The target is a sulfurtransferase TusA family protein from Thiobacillus sp.

Target sequence: MPFRPAIFLPPILRTKKALTGLAKGDTLAVVSTDPGSLKDMQAFCKQTGNELVASSANQGEFEFLIRKN

Starting Fv, with VH and VL each numbered sequentially: VH: QVQLVQSGAEVKKPGASVKVSCKASGYTYKFVNMHWVRQAPGQGLEWMGTISLYDGKTNYAQKFQGRVSMTRDTSTSTVYMELSSLRYEDTAVYYCARHRAYYDNDTPFYLPNMLGYWGQGTLVTVSS VL: QSVLTQPASVSGSPGQSITISCTGTSSDVGNLNYVSWYQQHPGKAPKLMIYEDSKRPSGVSSRFSGSKSGNTASLTISGLQAEDEADYYCFSSGSGGIFVFGGGTKLTVL

Predicted starting complex, target first:
């Protein structure tokens, strides 16, 4: 299994933690510079049942808007 | 770095409407909400609602449903709060506020109730 | 749906510590919902002091600390100073994208 520990996704772990203290219907915005983060955030939201409301890429920054369900 | 500048004080009669503006100076991040909060003289802070800068979706406190309307103009980085059918108890200072980023290992996160930027407030006086 | 309950007033002497409570009654605020705290001096806009229950933004003195247990959040101010005399508000979210402030607490420094 190919791991990339140096770039492997601190934003997902922090996103998971941040969501635990939000109320249902709250939104969280996250900006990442890791190009793998789109796929991981999509998978994370699907696996956890939260909604990826929007995502975008802008000059090496990957932005996500997540709604807690 | 972000500064919120609100429109000036207003005097209105009962039954009228007021529209308060809040302009963000500096960089506008599309995935944040603007909150509106009011404070009657000698009273506490009262949350009125939010508008999403991304899609314009609004959430209003039940107390204001039917009387409040929040809109945005993305071309001017300005949001508006309109309160109709004004009553004497609507006399208050009206604030806009928005959440600010915190950084976790250089990654910015925007928490929905982390209101780090506030406008200067707009006094609305309802009198006959 | 529920109001966040704060004491109406608290007081302390310079150098002492005080704690301001914020209790949710029927909302999610006292379980897992994050609480933020605001300081407001007369005639000024509120200032963010604590977010995510216990974290301080940069520029806020380490004399301010926050905690949460069950459905009660607490703001503790140690080493009280005259400039700490202000109103303090807790803030949290409820279901459906709504938010609520506590009723506010007036801190007097004697």
């Amino acid at each position: 299994m190919p791991f990339r520990p140096a770039i492997f996704l601190p934003p997902i772990l922090r996103t998971k933690k941040a969501l635990t203290g939000l109320a249902k219907g709250d939104t969280l915005a996250v900006v990442s510079t890791d190009p793998g983060s789109l796929k991981d955030m999509q998978a994370f939201c699907k696996q956890t049942g939260n909604e990826l409301v929007a995502s975008s890429a802008n000059q090496g920054e990957f932005e996500f808007l997540i709604r807690k369900n | 770095q972000v500064q919120l500048v609100q429109s000036g004080a207003e005097v209105k009669k009962p039954g009228a409407s007021v529209k308060v503006s809040c302009k963000a100076s500096g960089y506008t991040y599309k995935f944040v909400n603007m909150h509106w909060v009011r404070q009657a003289p000698g009273q506490g802070l009262e949350w009125m609602g939010t508008i999403s800068l991304y899609d314009g979706k609004t959430n209003y406190a039940q107390k204001f449903q039917g009387r409040v309307s929040m809109t945005r103009d993305t071309s001017t980085s300005t949001v508006y709060m309109e309160l109709s059918s004004l009553r004497y108890e609507d006399t208050a200072v009206y604030y806009c506020a928005r959440h600010r980023a915190y950084y976790d290992n250089d990654t910015p996160f925007y928490l929905p109730n982390m209101l780090g930027y506030w406008g200067q407030g707009t006094l609305v006086t309802v009198s006959s | 749906q529920s109001v966040l309950t704060q004491p109406a007033s608290v007081s302390g002497s310079p150098g002492q510590s005080i704690t301001i409570s914020c209790t949710g009654t029927s909302s999610d605020v006292g379980n897992l919902n994050y609480v933020s705290w605001y300081q407001q001096h007369p005639g000024k806009a509120p200032k963010l002091m604590i977010y995510e229950d216990s974290k301080r933004p940069s520029g806020v003195s380490s004399r301010f600390s926050g905690s949460k247990s069950g459905n009660t959040a607490s703001l503790t101010i140690s080493g009280l100073q005259a400039e700490d005399e202000a109103d303090y508000y807790c803030f949290s979210s409820g279901s459906g994208g709504i938010f609520v402030f506590g009723g506010g607490t007036k801190l007097t420094v004697l």

All structures and binding changes here are computed by a model that scores predicted interfaces, and none is measured.

## Variant 1: VH P108L

VH Pro108, in CDR-H3, packs against target Val31 and shares a backbone hydrogen bond with it. With leucine there, the design is superior by the score and becomes the reference. Leu108 keeps both interactions, so the gain has no obvious source, though leucine may fit this hydrophobic spot on the target strand better.

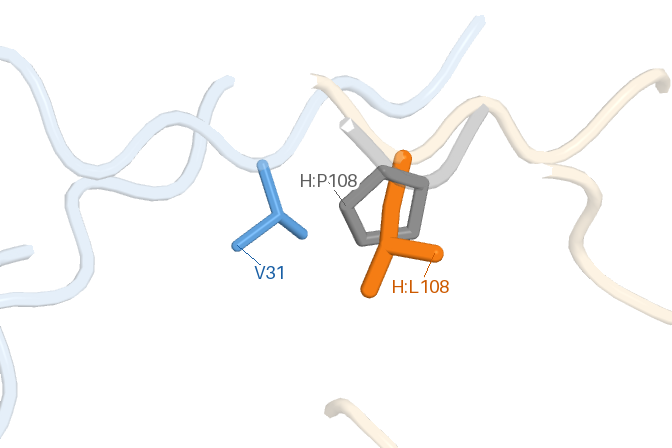
VH P108L beside target Val31, with the old side chain gray, the new one orange and the target blue. Throughout, dashed lines are the polar contacts of just the one model drawn; the text goes by what most predictions agree on, which may be fewer bonds.

## Variant 2: VH Y54D, N105D, L108M

VH Tyr54 rests on target Ala54, VH Asn105 on target Arg14, and VH Leu108 on target Val31. The score rates this variant inferior. Asp105 gains a salt bridge to Arg14 and Met108 keeps leucine's contacts, but Asp54 loses touch with the target. Giving up aromatic packing may be the cost.

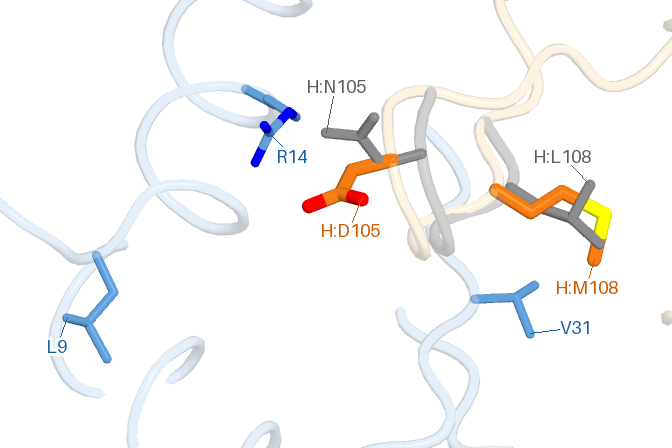
VH L108M and N105D with target Leu9, Arg14 and Val31.

## Variant 3: VH K30T, VL G94Y

In the reference, VH Lys30 only grazes target Ser56 and Glu63, and VL Gly94 skims target Ala23, Lys24 and Asp26. The pair proves superior by the score and is carried forward. Thr30 has no steady contact and Tyr94 hardly reaches Ala23, so the benefit may be indirect: VH Tyr54 now packs on target Leu65.

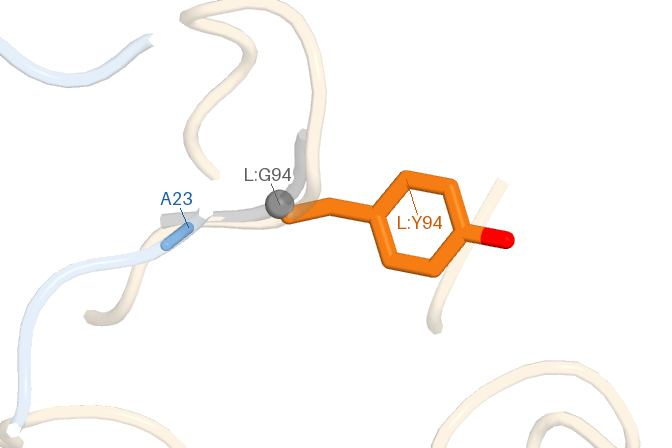
VL G94Y near target Ala23.

## Variant 4: VH F31Y, VL Y34R, Y94D

VH Phe31 lies across target Ala54, Glu63, Phe64 and Leu65. VL Tyr34 covers target Ala18, Gly21 and Leu22 and hydrogen-bonds to the backbone there, while VL Tyr94 brushes target Ala23. The result is far inferior by the score. Tyr31 keeps its packing and adds a hydrogen bond to target Ser56, and Asp94 stays peripheral. Arg34 retains only packing on Gly21, making the lost ring the leading suspect.

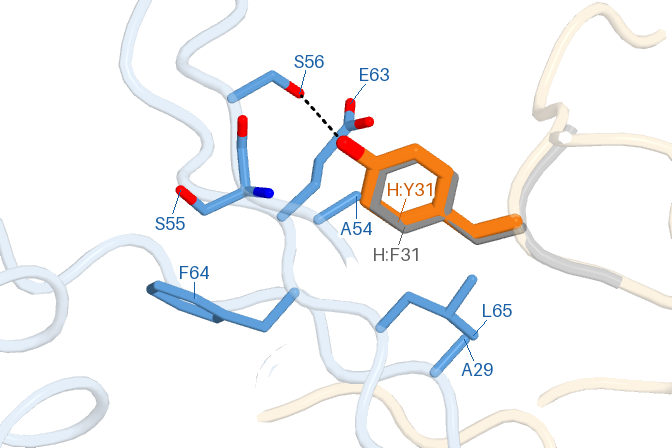
VH F31Y with target Ala54, Ser56, Glu63, Phe64 and Leu65.

## Variant 5: VL N33G, G96Y, G97E

VL Asn33 packs on target Leu22 and Ala23, VL Gly96 bonds to the backbone of target Lys24, and VL Gly97 skims target Lys24 through Asp26. By the score it is a tie, so the reference stays. Tyr96 adds packing on target Lys24 and Gly25, and Glu97 hydrogen-bonds to target Asp26 and Thr27. Gly33 loses its packing, which may cancel those gains.

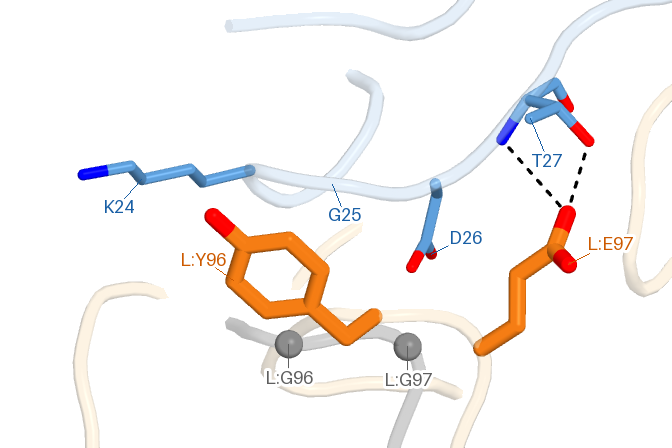
VL G97E and G96Y along target Lys24, Gly25, Asp26 and Thr27.

## Variant 6: VH Y110F

VH Tyr110 packs on target Ala29 and pairs with its backbone. Removing the hydroxyl leaves the score about level, and the mutation is not kept here. Phe110 makes the same contacts, suggesting that ring and backbone do the work.

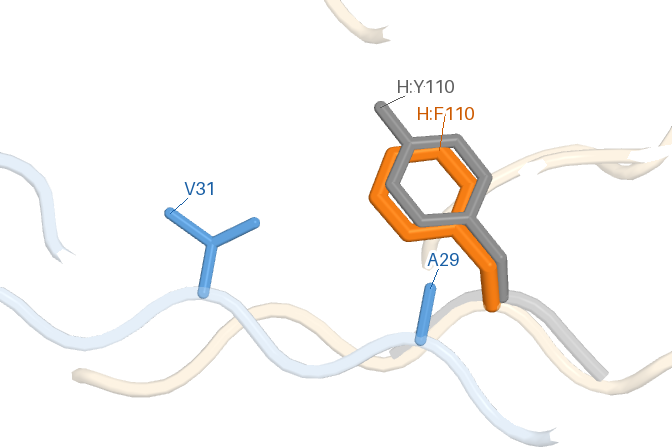
VH Y110F with target Ala29 and Val31.

## Variant 7: VH F109Y, VL E52D

VH Phe109 sits between the target's helix (Arg14, Thr15, Ala18) and strand (Leu28, Val30), and VL Glu52 just reaches target Ala18. This pair is inferior by the score. Tyr109 hydrogen-bonds to target Pro11 and Thr15 but leaves Ala18, and the shorter Asp52 has no steady contact. The new bonds may not repay burying a hydroxyl, though either mutation could be responsible.

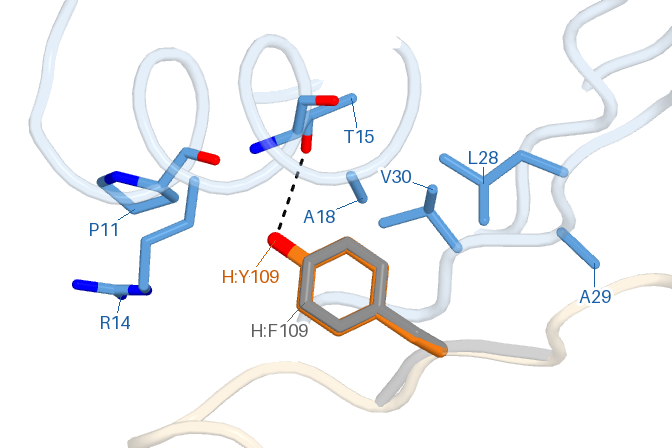
VH F109Y among target Pro11, Arg14, Thr15, Ala18, Leu28 and Val30.

## Variant 8: VH Y110F, VL S93K

VH Tyr110 lies on target Ala29, and VL Ser93 hydrogen-bonds to target Asp26. The score marks the combination as far inferior. Since Y110F alone is neutral, S93K is the likely cause, despite its new salt bridge to Asp26. Lysine seems too long here: VH Pro112 loses Asp26, VL Asn33 loses target Ala23, and VL Tyr34 loses its backbone bond to target Gly21.

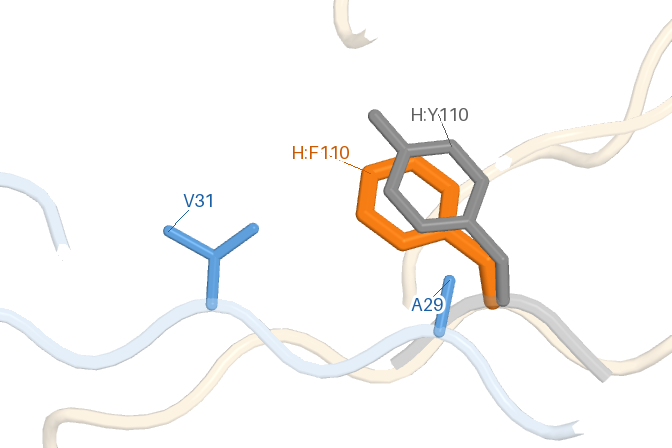
VH Y110F alongside target Ala29 and Val31.

## Variant 9: VL N33H

VL Asn33 touches Leu22 and Ala23 in a target loop. Histidine scores about the same and is not adopted. It keeps those contacts and adds target Gly21, so the position appears to tolerate a ring without profiting from it.

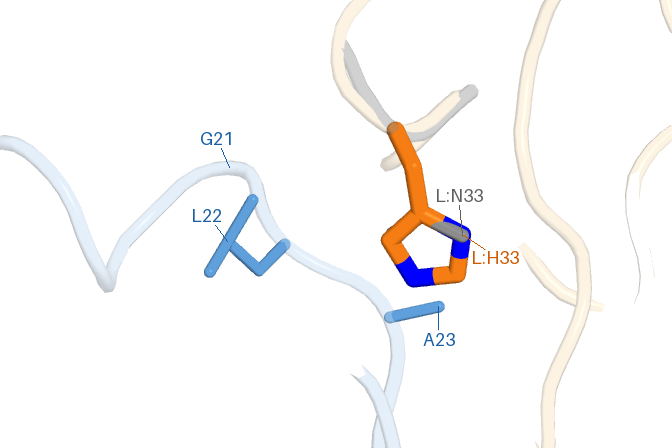
VL N33H against target Gly21, Leu22 and Ala23.

## Variant 10: VH F31H, VL Y34G, S93D

VH Phe31 covers the patch around target Leu65, VL Tyr34 the end of the target helix, and VL Ser93 bonds to target Asp26. By the score this variant is far inferior. The model cannot place it reliably, so its contacts are unknown. Weakening both aromatic anchors and putting a carboxylate beside Asp26 could each contribute.

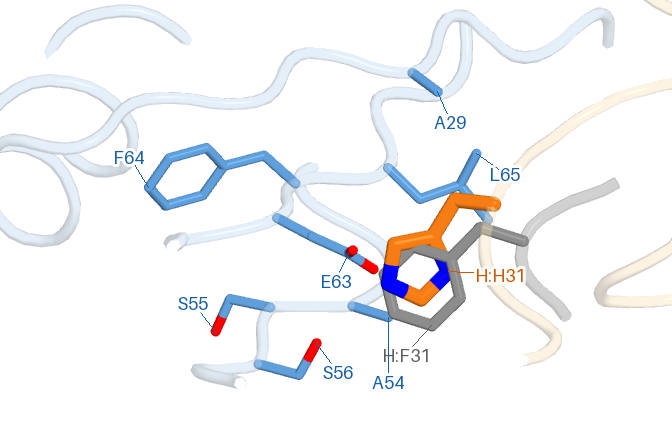
VH F31H with target Ala54, Glu63, Phe64 and Leu65.

## Variant 11: VH K57E, L108G

VH Lys57 sits near the like charge of target Arg67, and VH Leu108 packs on target Val31. Together the mutations come out far inferior by the score. Glu57 removes the repulsion but hardly touches Arg67. Gly108 keeps only the backbone bond, so lost packing and a floppier loop are plausible causes.

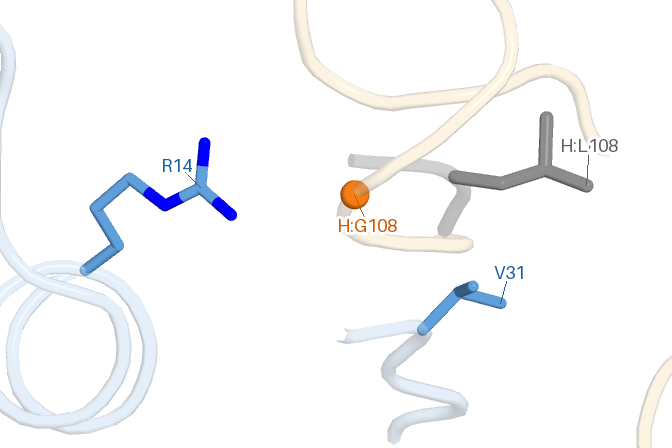
VH L108G with target Arg14 and Val31.

## Variant 12: VH D104Y, D106G, VL G97N

VH Asp104 packs on target Arg14, while VH Asp106 grazes target Val31 and VL Gly97 skims the target loop around Gly25. Superior by the score, this becomes the reference. Tyr104 spans target Pro10 and Arg14, Asn97 hydrogen-bonds to target Asp26 and Thr27, and Gly106 stays marginal. VH Tyr102 also gains a hydrogen bond to Arg14. Broader packing and the new bonds may both help, but no mutation is isolated.

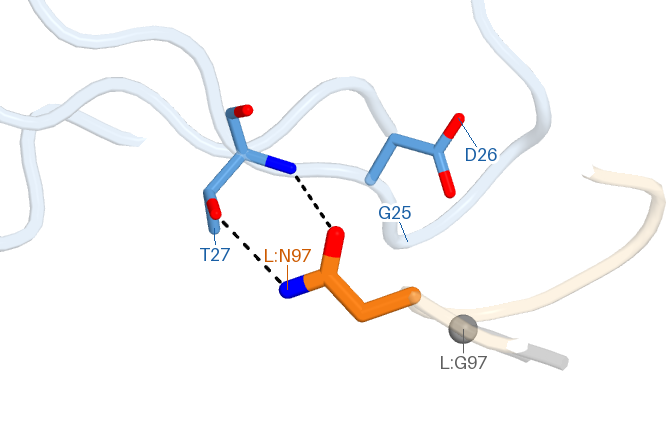
VL G97N with target Gly25, Asp26 and Thr27.

## Variant 13: VH Y29R, Y110F

VH Tyr29 packs on target Val31, Glu61 and Glu63 and hydrogen-bonds to Glu61, while VH Tyr110 lies on target Ala29. The score barely moves, and the reference stands. Phe110 keeps its contacts, and Arg29 forms salt bridges with both glutamates, apparently an even trade for the ring.

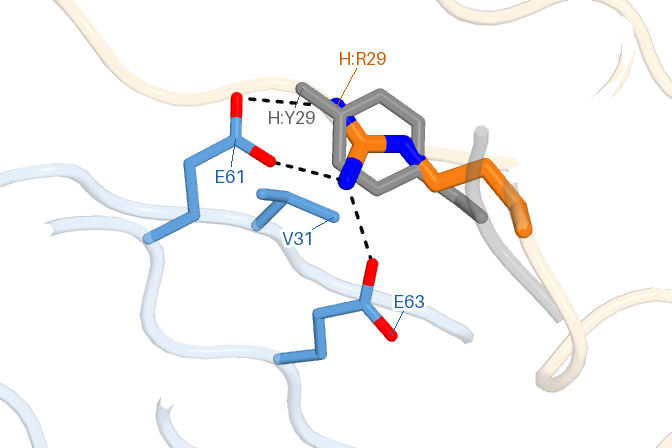
VH Y29R with target Val31, Glu61 and Glu63.

## Variant 14: VH T107M, VL Y34Q, N97T

VH Thr107 lightly touches target Pro11 and Val30 through Ser32. VL Tyr34 covers target Ala18, Gly21 and Leu22, and VL Asn97 bonds to target Asp26 and Thr27. The score finds this set far inferior. Met107 packs on Pro11 and Ser32, but Gln34 packs only on Gly21 and Thr97 loses the hydrogen bonds. The VL losses probably outweigh the VH gain.

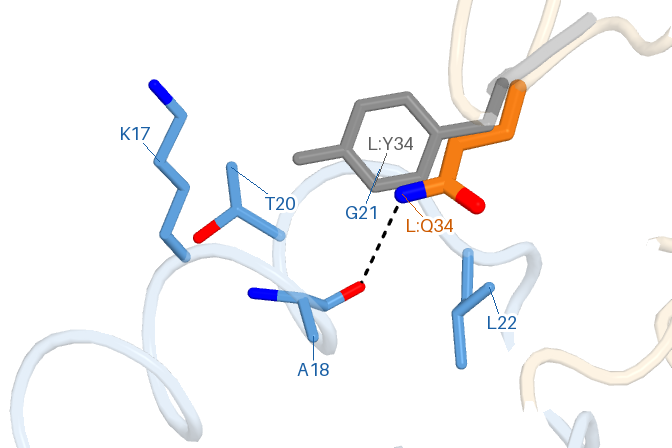
VL Y34Q with target Lys17, Ala18, Gly21 and Leu22.

## Variant 15: VH Y54E, P112N, VL N97R

VH Tyr54 packs on target Ala54 and Leu65, VH Pro112 on target Leu22 and Asp26, and VL Asn97 bonds to target Asp26 and Thr27. The variant is far inferior by the score, and its predicted placement is too uncertain to read contacts from. Putting polar side chains on two hydrophobic spots may be responsible, as may the bulky arginine.

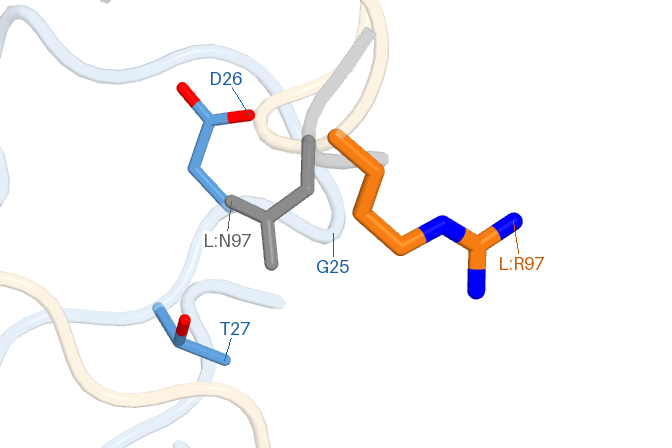
VL N97R, laid onto the earlier design's pose, with target Gly25, Asp26 and Thr27.

## Variant 16: VH Y103R, Y110F, VL K55E

Neither VH Tyr103 nor VL Lys55 has a steady target contact, and VH Tyr110 rests on target Ala29. The score ranks this variant superior, making it the reference. Phe110 now also packs on target Val31, Arg103 makes no steady contact, and Glu55 just reaches target Lys17. As Y110F alone is neutral in an earlier background, better charge matching near the basic target helix may contribute.

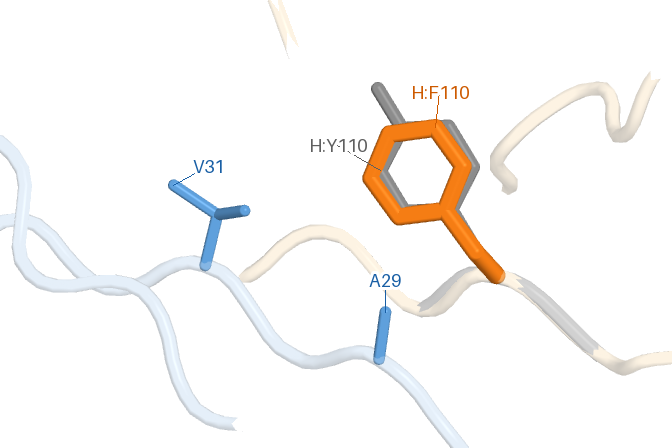
VH Y110F next to target Ala29 and Val31.

## Variant 17: VH F31L, Y102F

VH Phe31 covers target Ala54, Ser55 and Glu63 through Leu65, and VH Tyr102 packs on and hydrogen-bonds to target Arg14. The score is essentially unchanged, and neither mutation is kept. Leu31 still covers Glu63 through Leu65 and Phe102 still packs on Arg14, so the lost reach and hydrogen bond seem dispensable.

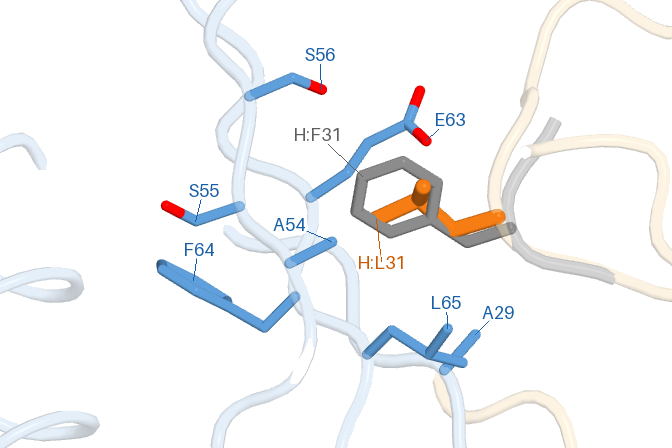
VH F31L with target Ala54, Ser55, Glu63, Phe64 and Leu65.

## Variant 18: VH L108V

VH Leu108 packs on target Val31 and bonds to its backbone. Valine is inferior by the score. The backbone bond survives but the packing goes, probably because valine is too short, and VH Leu111 also loses target Ala18.

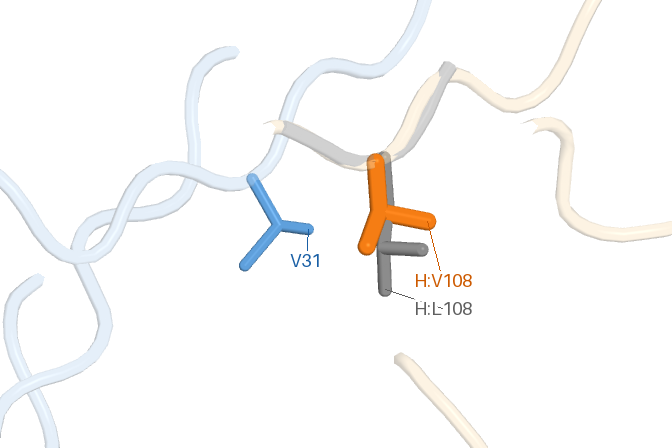
VH L108V beside target Val31.

## What the predictions favor

The best design is variant 16, far superior to the start by the score and with a confidently predicted interface. It carries VH K30T, Y103R, D104Y, D106G, P108L and Y110F, plus VL K55E, G94Y and G97N.

Final sequence: VH: QVQLVQSGAEVKKPGASVKVSCKASGYTYTFVNMHWVRQAPGQGLEWMGTISLYDGKTNYAQKFQGRVSMTRDTSTSTVYMELSSLRYEDTAVYYCARHRAYRYNGTLFFLPNMLGYWGQGTLVTVSS VL: QSVLTQPASVSGSPGQSITISCTGTSSDVGNLNYVSWYQQHPGKAPKLMIYEDSERPSGVSSRFSGSKSGNTASLTISGLQAEDEADYYCFSSYSGNIFVFGGGTKLTVL

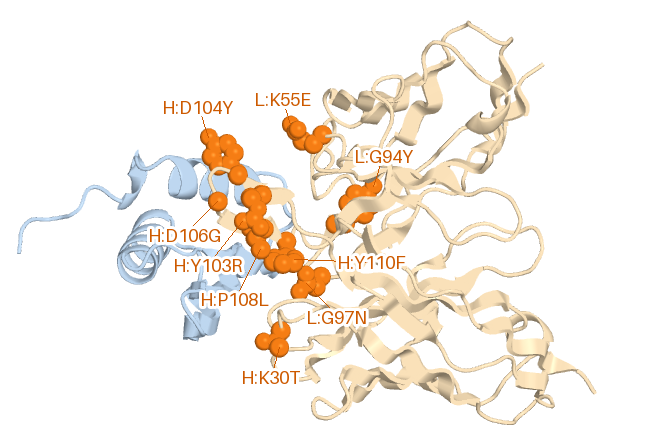
The whole final complex, with the target pale blue, the binder pale orange and side chains that differ from the start as orange spheres.

The predictions favor a CDR-H3 that pairs its backbone with target Ala29 and Val31, using leucine at VH 108, phenylalanine at VH 109 and either phenylalanine or tyrosine at VH 110. Rings at VH 102 and 104 suit target Arg14, which also forms a salt bridge with VL Glu52. The patch around target Leu65 takes hydrophobic packing from VH Phe31 (or leucine) and VH Tyr54.

On VL, they favor Tyr34 at the end of the target helix, a small Ser93 beside target Asp26, and Asn97 bonding to target Asp26 and Thr27. Every variant replacing VL Tyr34 is far inferior, although each carries other mutations. VH 29 and VL 33 appear more tolerant.

The modelled results argue against shortening VH Leu108, putting acids at VH 54, or crowding VL 93. An added salt bridge or hydrogen bond is no guarantee of better predicted binding, especially when existing packing is lost.